Designing a minibinder for spermidine N(1)-acetyltransferase

The starting design is an 87-residue minibinder that lays two helices against spermidine N(1)-acetyltransferase from Pseudomonadota. All structures and binding effects here are computed predictions, not measurements.

Target sequence: MADAPKAGFVQHGCASVIIRLRQRNKGLRLKAPTPPLLQGQRVRLRGFARNDRPFLFSLFSDPRVIRYWSHPAWTETAQAQRYLNSIARGWRDGSLQQWAIADVQTDQAIGSLTFYDIVPAHARAAVGYALHPDHWGRGLASEAVDLALRHAFDTLGWMRIEADTDPDNAASIRLLERFGFRREGIARERYRLDMGELGQTQDSLLLGLLKHEFMPLG

Starting binder: PMTEEEARAALERDWSAFLERFRENRRKALAAIEDQGGSPEAKAAQIRYSAENLKHAKAKHDKWAKRVLRRVRRQNGLSEDEDEDED

Modelled complex:
């Protein structure tokens, strides 16, 4: 199935960005902008809300999602609230743009999509996403990514989108390549896991997409 | 410089520490499912998927362990890379 599994892709991008955001933005109390709504056929990208906490807990407590994640499964709902707080800080300071991927009929959150490593001066950012395993295999992740890329190129005026993923994550690589992403190399030891006295590392496959290379869904 | 024997011992300690943390996290995750009224099927799925994750983690650790030992051997002048004229 085209969308399964997606956890490895998001684990590389989203986890790193969220950790950095918390460290950099303590002390600022600016009002966060309203996340734009991106409407699709089966999913929409909308801002996260307090009612999404049970969904976030279910997403990050599922072993299938955290398989490629750098931290253990969540065990407390307070972790979901802290995650929501970090999303709001990212919107406020412009370092991160993160949406719930929601079902258009029920408005229930089924995943998350994030732009991170945003560099306005060079019109580029990186993208990551995760879809809850109950929704894999239906093309929903592809639809969400398509909405986000159209927004990035057509509305935000960005010219280049980057992604990184586990080199062994064939499903995520196929999804990205369908949109025109090209492999740009292996970033050796890109992540240092908090694991033991030797500091186990993890390589990442880097991909990039230029605006003129973008192959949107029909 | 670390000897090969010292590196192997450190790798074993690192895996043992990971396994201890993994088991504790699994215990807490199962407790959270039970506290939320999770079915026997939900608990069984958590155990099954956790076991798959452990296999994945072991494979990643083994691959990394080989990388560590290759670096240690090279530093101690016993590396195949010194014999191969890699550059």
């Amino acid at each position: 199935m085209a969308d399964a599994p997606k956890a490895g892709f998001v684990q590389h991008g989203c986890a790193s960005v969220i950790i950095r955001l918390r460290q950099r933005n303590k002390g600022l109390r600016l009002k966060a902008p309203t996340p734009p709504l991106l409407q699709g056929q089966r999913v929409r990208l909308r801002g996260f809300a307090r009612n999404d906490r049970p969904f976030l807990f279910s997403l990050f407590s599922d072993p299938r999602v955290i398989r490629y994640w750098s931290h253990p499964a969540w065990t407390e709902t307070a972790q979901a609230q802290r995650y929501l707080n970090s999303i709001a800080r990212g919107w406020r300071d412009g370092s991160l743009q993160q949406w719930a991927i929601a079902d258009v009929q029920t408005d229930q959150a089924i995943g998350s999509l994030t732009f991170y490593d945003i560099v306005p001066a060079h019109a580029r950012a990186a993208v990551g996403y995760a879809l809850h395993p109950d929704h894999w295999g239906r093309g929903l992740a592809s639809e969400a990514v398509d909405l986000a890329l159209r927004h990035a190129f057509d509305t935000l005026g960005w010219m280049r989108i980057e992604a990184d993923t586990d080199p062994d994550n064939a499903a995520s690589i196929r999804l990205l390549e369908r949109f025109g992403f090209r492999r740009e190399g292996i970033a050796r030891e890109r992540y240092r896991l908090d694991m033991g006295e030797l500091g186990q590392t993890q390589d990442s496959l880097l991909l990039g997409l230029l605006k003129h290379e973008f192959m949107p869904l029909g | 410089p670390m000897t090969e024997e010292e590196a192997r011992a450190a790798l074993e300690r690192d895996w043992s520490a990971f396994l201890e943390r993994f088991r504790e996290n699994r215990r807490k995750a199962l407790a959270a499912i039970e506290d939320q009224g999770g079915s026997p099927e939900a608990k069984a799925a958590q155990i099954r998927y956790s076991a798959e994750n452990l296999k994945h983690a072991k494979a990643k650790h083994d691959k990394w362990a080989k990388r560590v030992l290759r670096r240690v051997r090279r530093q101690n002048g016993l590396s195949e890379d010194e014999d191969e004229d890699e550059d």

Residues belong to the binder unless marked as the target's. Helix 1 meets the target's M195 to L198 loop through A10, L11, R13, D14 and F18, and its P72 to T75 loop through N25 and K28. Helix 2 crosses target P63, R64, R67 and Y68, then sets K60 beside target D166 and D168, and W64 against target L198 to Q200.

Each round modifies the parent sequence, the best design so far. Substitutions carry forward only when the variant ranks higher.

1. What do R13->K and H61->Q do together? Prediction: The variant ranks lower. R13 forms a salt bridge with target E197, whereas lysine finds no steady partner. Glutamine preserves the hydrogen bond from position 61 to target Q200, so the lost bridge is the likelier cause, though neither substitution is tested alone.

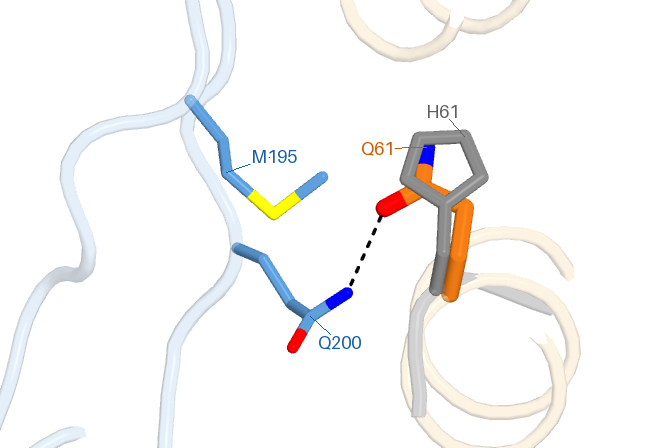
H61->Q beside target M195 and Q200, with the old side chain gray, the new one orange and target residues blue. Throughout, dashed lines are the polar contacts of just the one model drawn; a bond that most other predictions lack is treated as absent in the text.

2. How does W64->Y in helix 2 fare? Prediction: Predicted affinity falls sharply. Tryptophan rests against target L198, G199 and Q200, but with tyrosine the binder cannot be placed reliably. The broader double ring may cover this loop in a way that a single ring cannot.

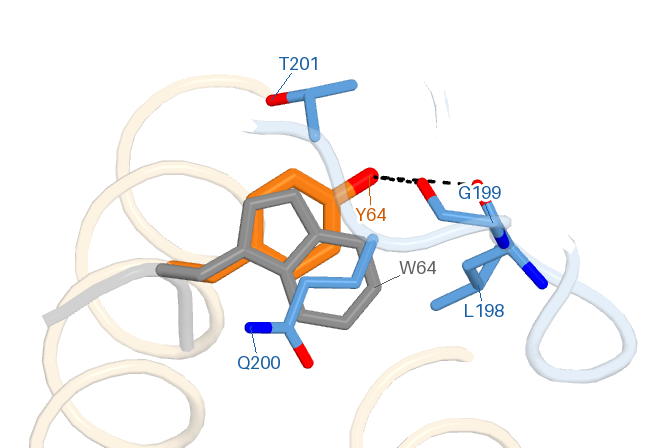
W64->Y beside target L198, G199, Q200 and T201.

3. What if E52->S accompanies W64->Y? Prediction: The pair ranks far lower than the parent sequence. Serine removes the charge that pairs E52 with target R67, and again no dependable binding arrangement emerges. Since W64->Y has that effect alone, the contribution of serine is unclear.

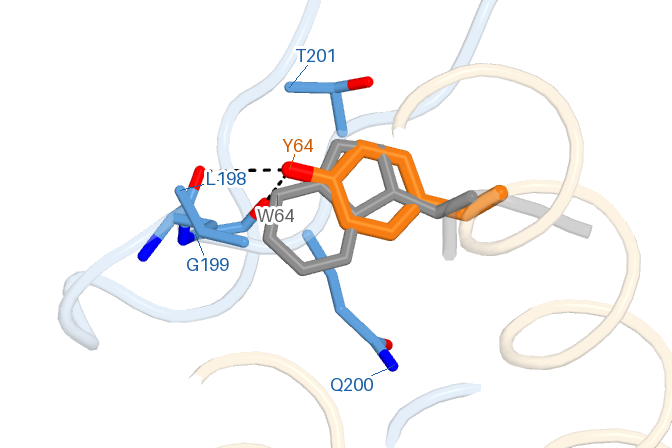
W64->Y with the target loop from L198 to T201.

4. What follows from A29->R and N53->Y? Prediction: Predicted affinity rises, and both enter the parent sequence. In helix 1, A29 only grazes target T75, while the longer arginine lies against target S61, A73 and T75. In helix 2, tyrosine gives up asparagine's hydrogen bonds to target P63 and R67, but still packs against both and adds target I66.

Elsewhere, Y49 and H56 gain hydrogen bonds to target R64 and R67 respectively, while salt bridges from E52 to target R67 and from K60 to target D168 disappear. Broader packing plausibly outweighs these losses, but the credit cannot be divided between the substitutions.

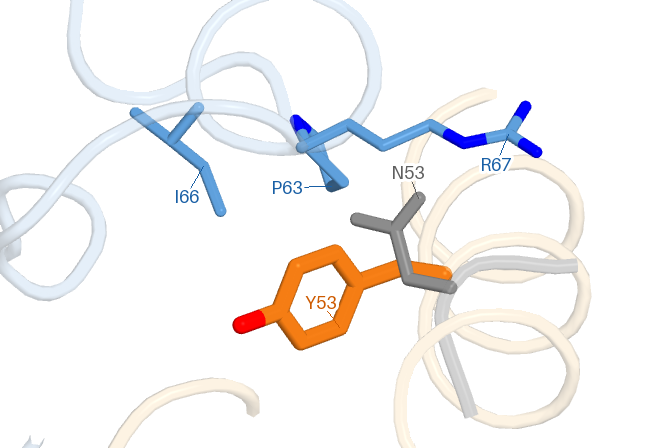
N53->Y beside target P63, I66 and R67.

5. How does helix 1 respond to D14->L and F18->W? Prediction: Together they are predicted to weaken binding. D14 hydrogen-bonds to the backbone of target E197 and L198, whereas leucine only packs against the latter. Tryptophan loses the contact F18 makes with target M195, and the salt bridges to target E197 and D203 also go. Aspartate's hold on the backbone may be worth its closeness to the target's negative charge.

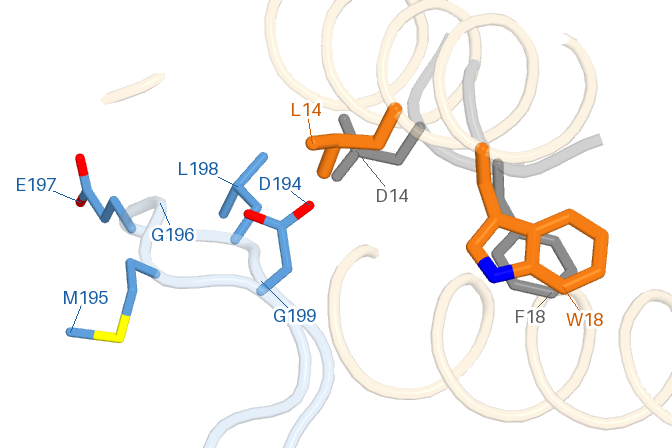
D14->L and F18->W along the target loop from D194 to G199.

6. Where do K28->I and V68->A leave the design? Prediction: It ranks lower. Position 28 packs against target T75 either way, and position 68 stays at the fringe of target L198. Nearby, N25 changes partners and R29 loses target A73, but the contacts offer no clear explanation.

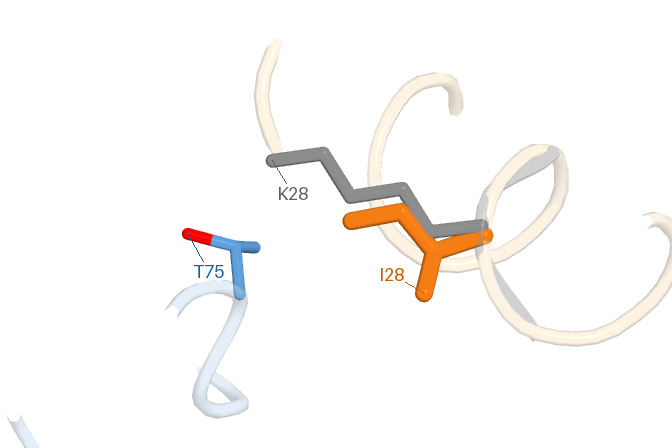
K28->I near target T75, with the old binder laid onto the new pose.

7. What is the effect of R29->L with H56->D? Prediction: Predicted affinity is lower. Leucine only brushes the surface that arginine covers. Aspartate forms a salt bridge with target R67, but gives up histidine's hydrogen bonds to that residue and its packing against target R67 and Y68. A new charge pair apparently cannot repay the looser fit at both sites.

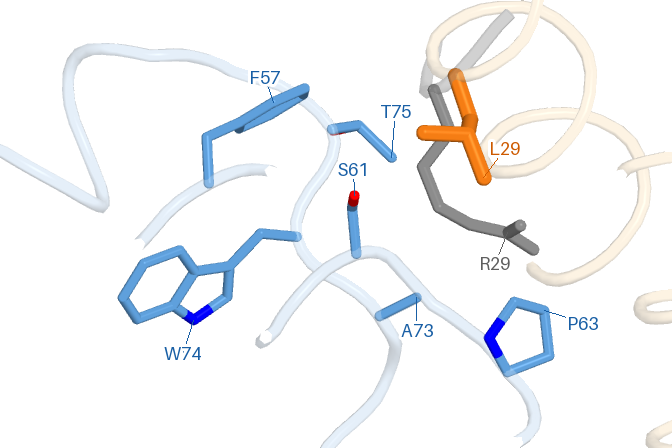
R29->L among target F57, S61, A73, W74 and T75.

8. What does A32->T in helix 1 do? Prediction: It is predicted to strengthen binding, and it joins the parent sequence. Threonine keeps alanine's contact with target F57 and adds a hydrogen bond to the backbone of target T75. Having both a methyl and a hydroxyl group probably suits this mixed surface. Elsewhere, R21 gains a salt bridge with target D194, and F18 leaves target M195.

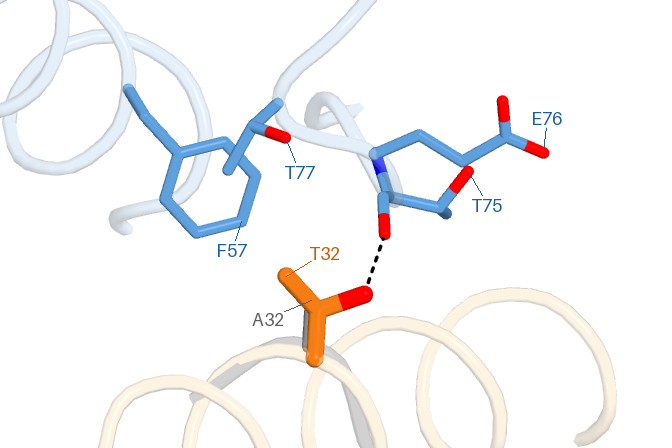
A32->T beside target F57, T75, E76 and T77.

9. How does L11->M compare? Prediction: It ranks about the same, so leucine stays. Both hydrophobic side chains pack against target L198, suggesting that either can fill this helix 1 site. D14 and W64 gain contacts with the same loop, while R21 loses its salt bridge.

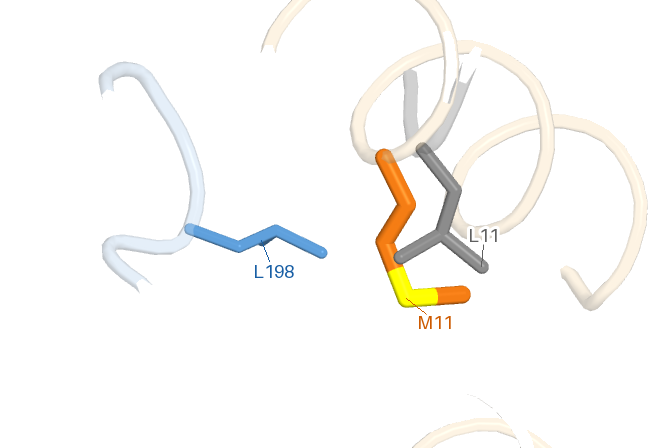
L11->M beside target L198.

10. What happens with Y49->I in helix 2? Prediction: Predicted affinity is far lower. Tyrosine packs against target P63 and R64 and hydrogen-bonds to the latter. Isoleucine retains only the packing with target R64, and Q46 loses its hydrogen bond to target S61. The site appears to need the ring's reach, its hydroxyl, or both.

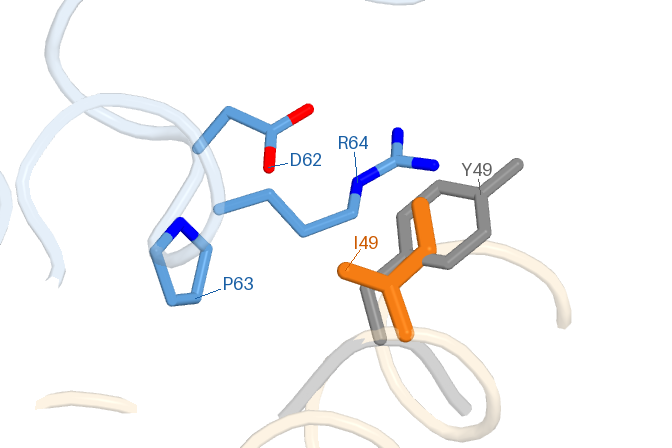
Y49->I beside target D62, P63 and R64.

11. One helical turn along, what does Y53->M do? Prediction: The design ranks lower. Methionine still meets target P63 and I66 but loses target R67. A flat ring probably offers that arginine a better packing surface than a thin, flexible chain does.

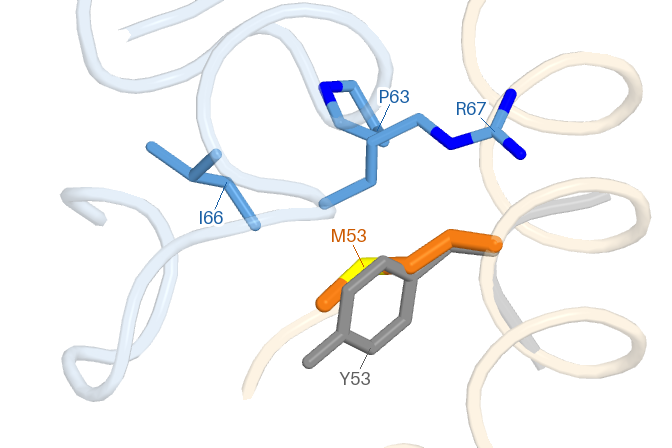
Y53->M beside target P63, I66 and R67.

12. How do A7->V and K60->Y fare? Prediction: Predicted affinity falls. Position 7 hardly reaches target L198 in either form. Tyrosine packs against target Q200 and Q202 and hydrogen-bonds to the backbone of target T201, replacing lysine's salt bridge with target D166 and hydrogen bond to target Q202. Positive charge may matter more than added packing beside this acidic patch.

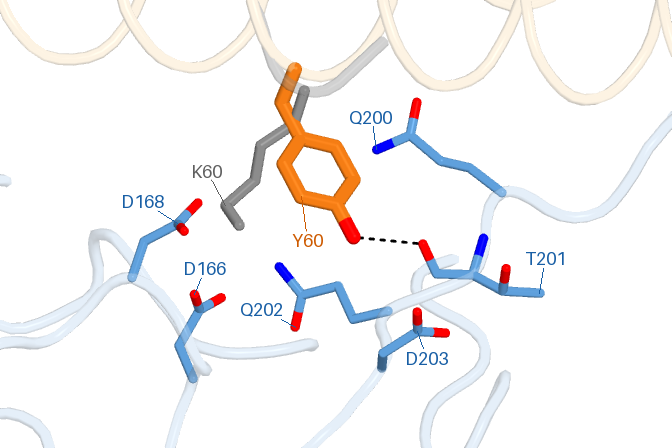
K60->Y among target D166, D168, Q200, T201 and Q202.

13. What comes of N25->M with W64->S? Prediction: The pair is predicted to weaken binding greatly. Methionine adds packing against target P72 but loses asparagine's hydrogen bond to the backbone of target A73. Serine still touches target Q200 and bonds to the backbone of target T201, yet neighboring K60 and H61 lose their hydrogen bonds to that loop. A cost from removing tryptophan would fit round 2, although N25->M may contribute.

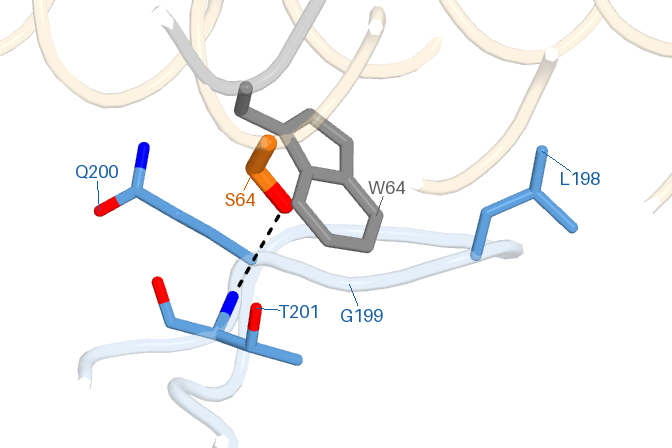
W64->S beside target L198, G199, Q200 and T201.

14. What about R13->L and Y53->L? Prediction: The variant ranks far lower. No trustworthy complex emerges, so its contacts are unknown. Leucine supplies neither the charge that R13 offers target E197 nor the ring that Y53 lays across target P63, I66 and R67, and the losses may compound.

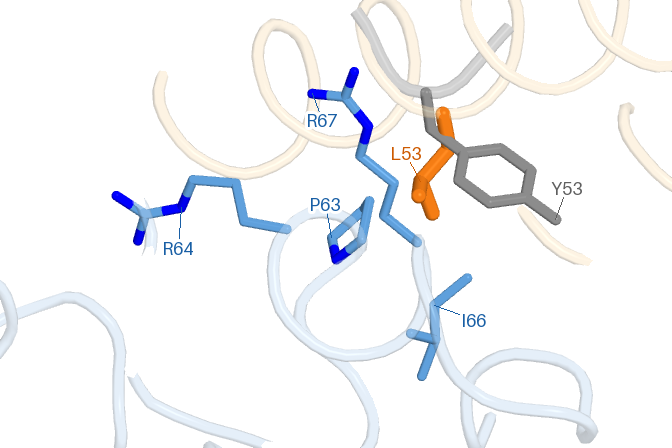
Y53->L near target P63, R64, I66 and R67, with the variant laid onto the earlier design's pose.

15. How do D14->W and K28->F affect the design? Prediction: Predicted affinity falls steeply. Tryptophan contacts target D194 and Q200, abandoning aspartate's hydrogen bonds to the backbone of target E197 and L198. Position 28 moves from target T75 to target F57, and the binder shifts. The bulky rings may be hard to accommodate in the earlier position.

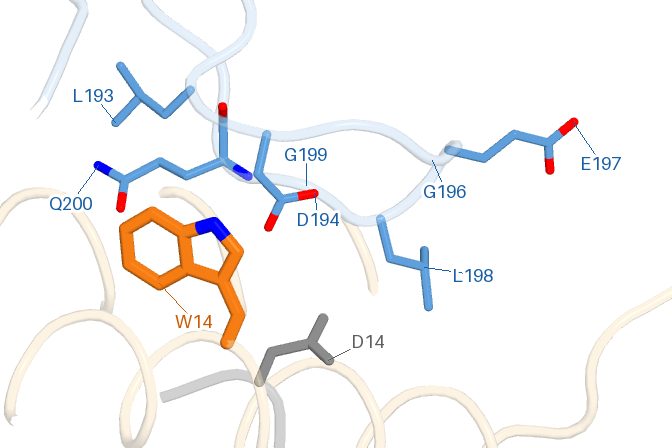
D14->W near target D194, E197, L198 and Q200.

16. What does T32->I change? Prediction: Predicted affinity is lower. Isoleucine packs against target F57 and T75, but has no hydroxyl to bond to the latter's backbone. R21 and Q46 also lose polar contacts. With both alanine and isoleucine ranking below threonine, that hydrogen bond looks like the useful feature.

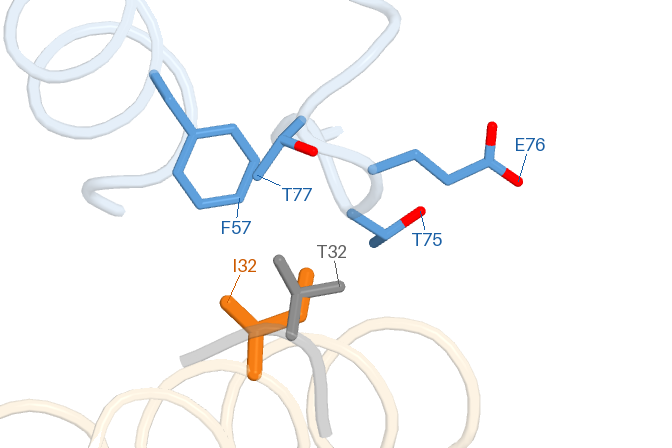
T32->I beside target F57, T75, E76 and T77.

17. What results from R29->S and R67->N in the binder? Prediction: They are predicted to weaken binding. Serine makes a hydrogen bond to the backbone of target W74 in place of arginine's broad packing across target S61 and A73 to T75. In helix 2, asparagine loses the salt bridge with target D203 and finds no lasting replacement. Either loss could account for the result.

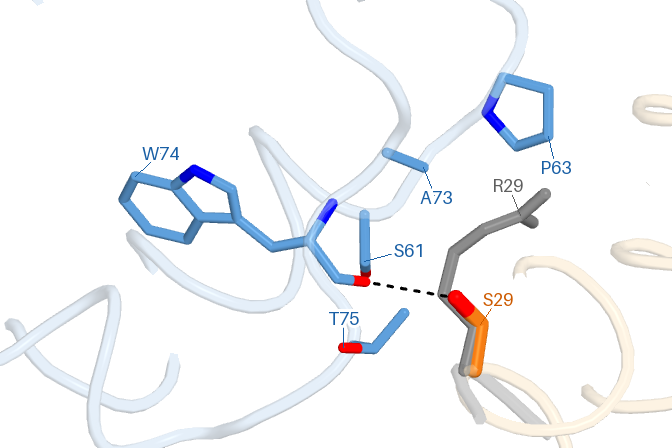
R29->S among target S61, A73, W74 and T75.

18. How does K60->E fare? Prediction: It ranks lower. Lysine's salt bridge with target D166 and hydrogen bond to target Q202 vanish, and glutamate sits near the like charge of target D168. As in round 12, this suggests a preference for positive charge here.

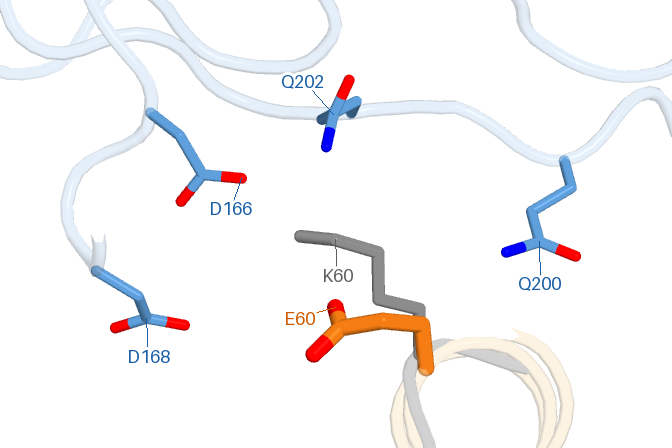
K60->E among target D166, D168, Q200 and Q202.

The best design overall comes from round 8 and carries A29->R, A32->T and N53->Y. It ranks far higher than the start, and its interface is predicted with confidence.

Final binder: PMTEEEARAALERDWSAFLERFRENRRKRLATIEDQGGSPEAKAAQIRYSAEYLKHAKAKHDKWAKRVLRRVRRQNGLSEDEDEDED

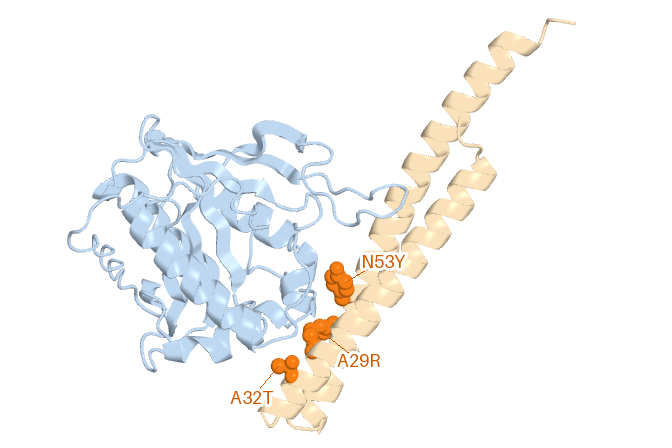
The final complex, with the target pale blue, the binder pale orange and side chains that differ from the start as orange spheres.

For this target, the predictions favor aromatic side chains along helix 2: tyrosines at 49 and 53 over the target's P63 to R67 stretch, and tryptophan at 64 beside target Q200. They also favor threonine at 32, for packing plus a backbone hydrogen bond, and positively charged lysine at 60, near target D166. Single substitutions support each of these choices.

Paired substitutions give less direct support for a long arginine at 29, a backbone-binding aspartate at 14, hydrogen-bonding N25 and H56, and arginines at 13 and 67 facing target E197 and D203. Position 11 accepts leucine or methionine. The predictions argue against shrinking the aromatic residues of helix 2, placing an acid at 60, or trading hydrogen bonds to the target's loop backbones for hydrophobic bulk.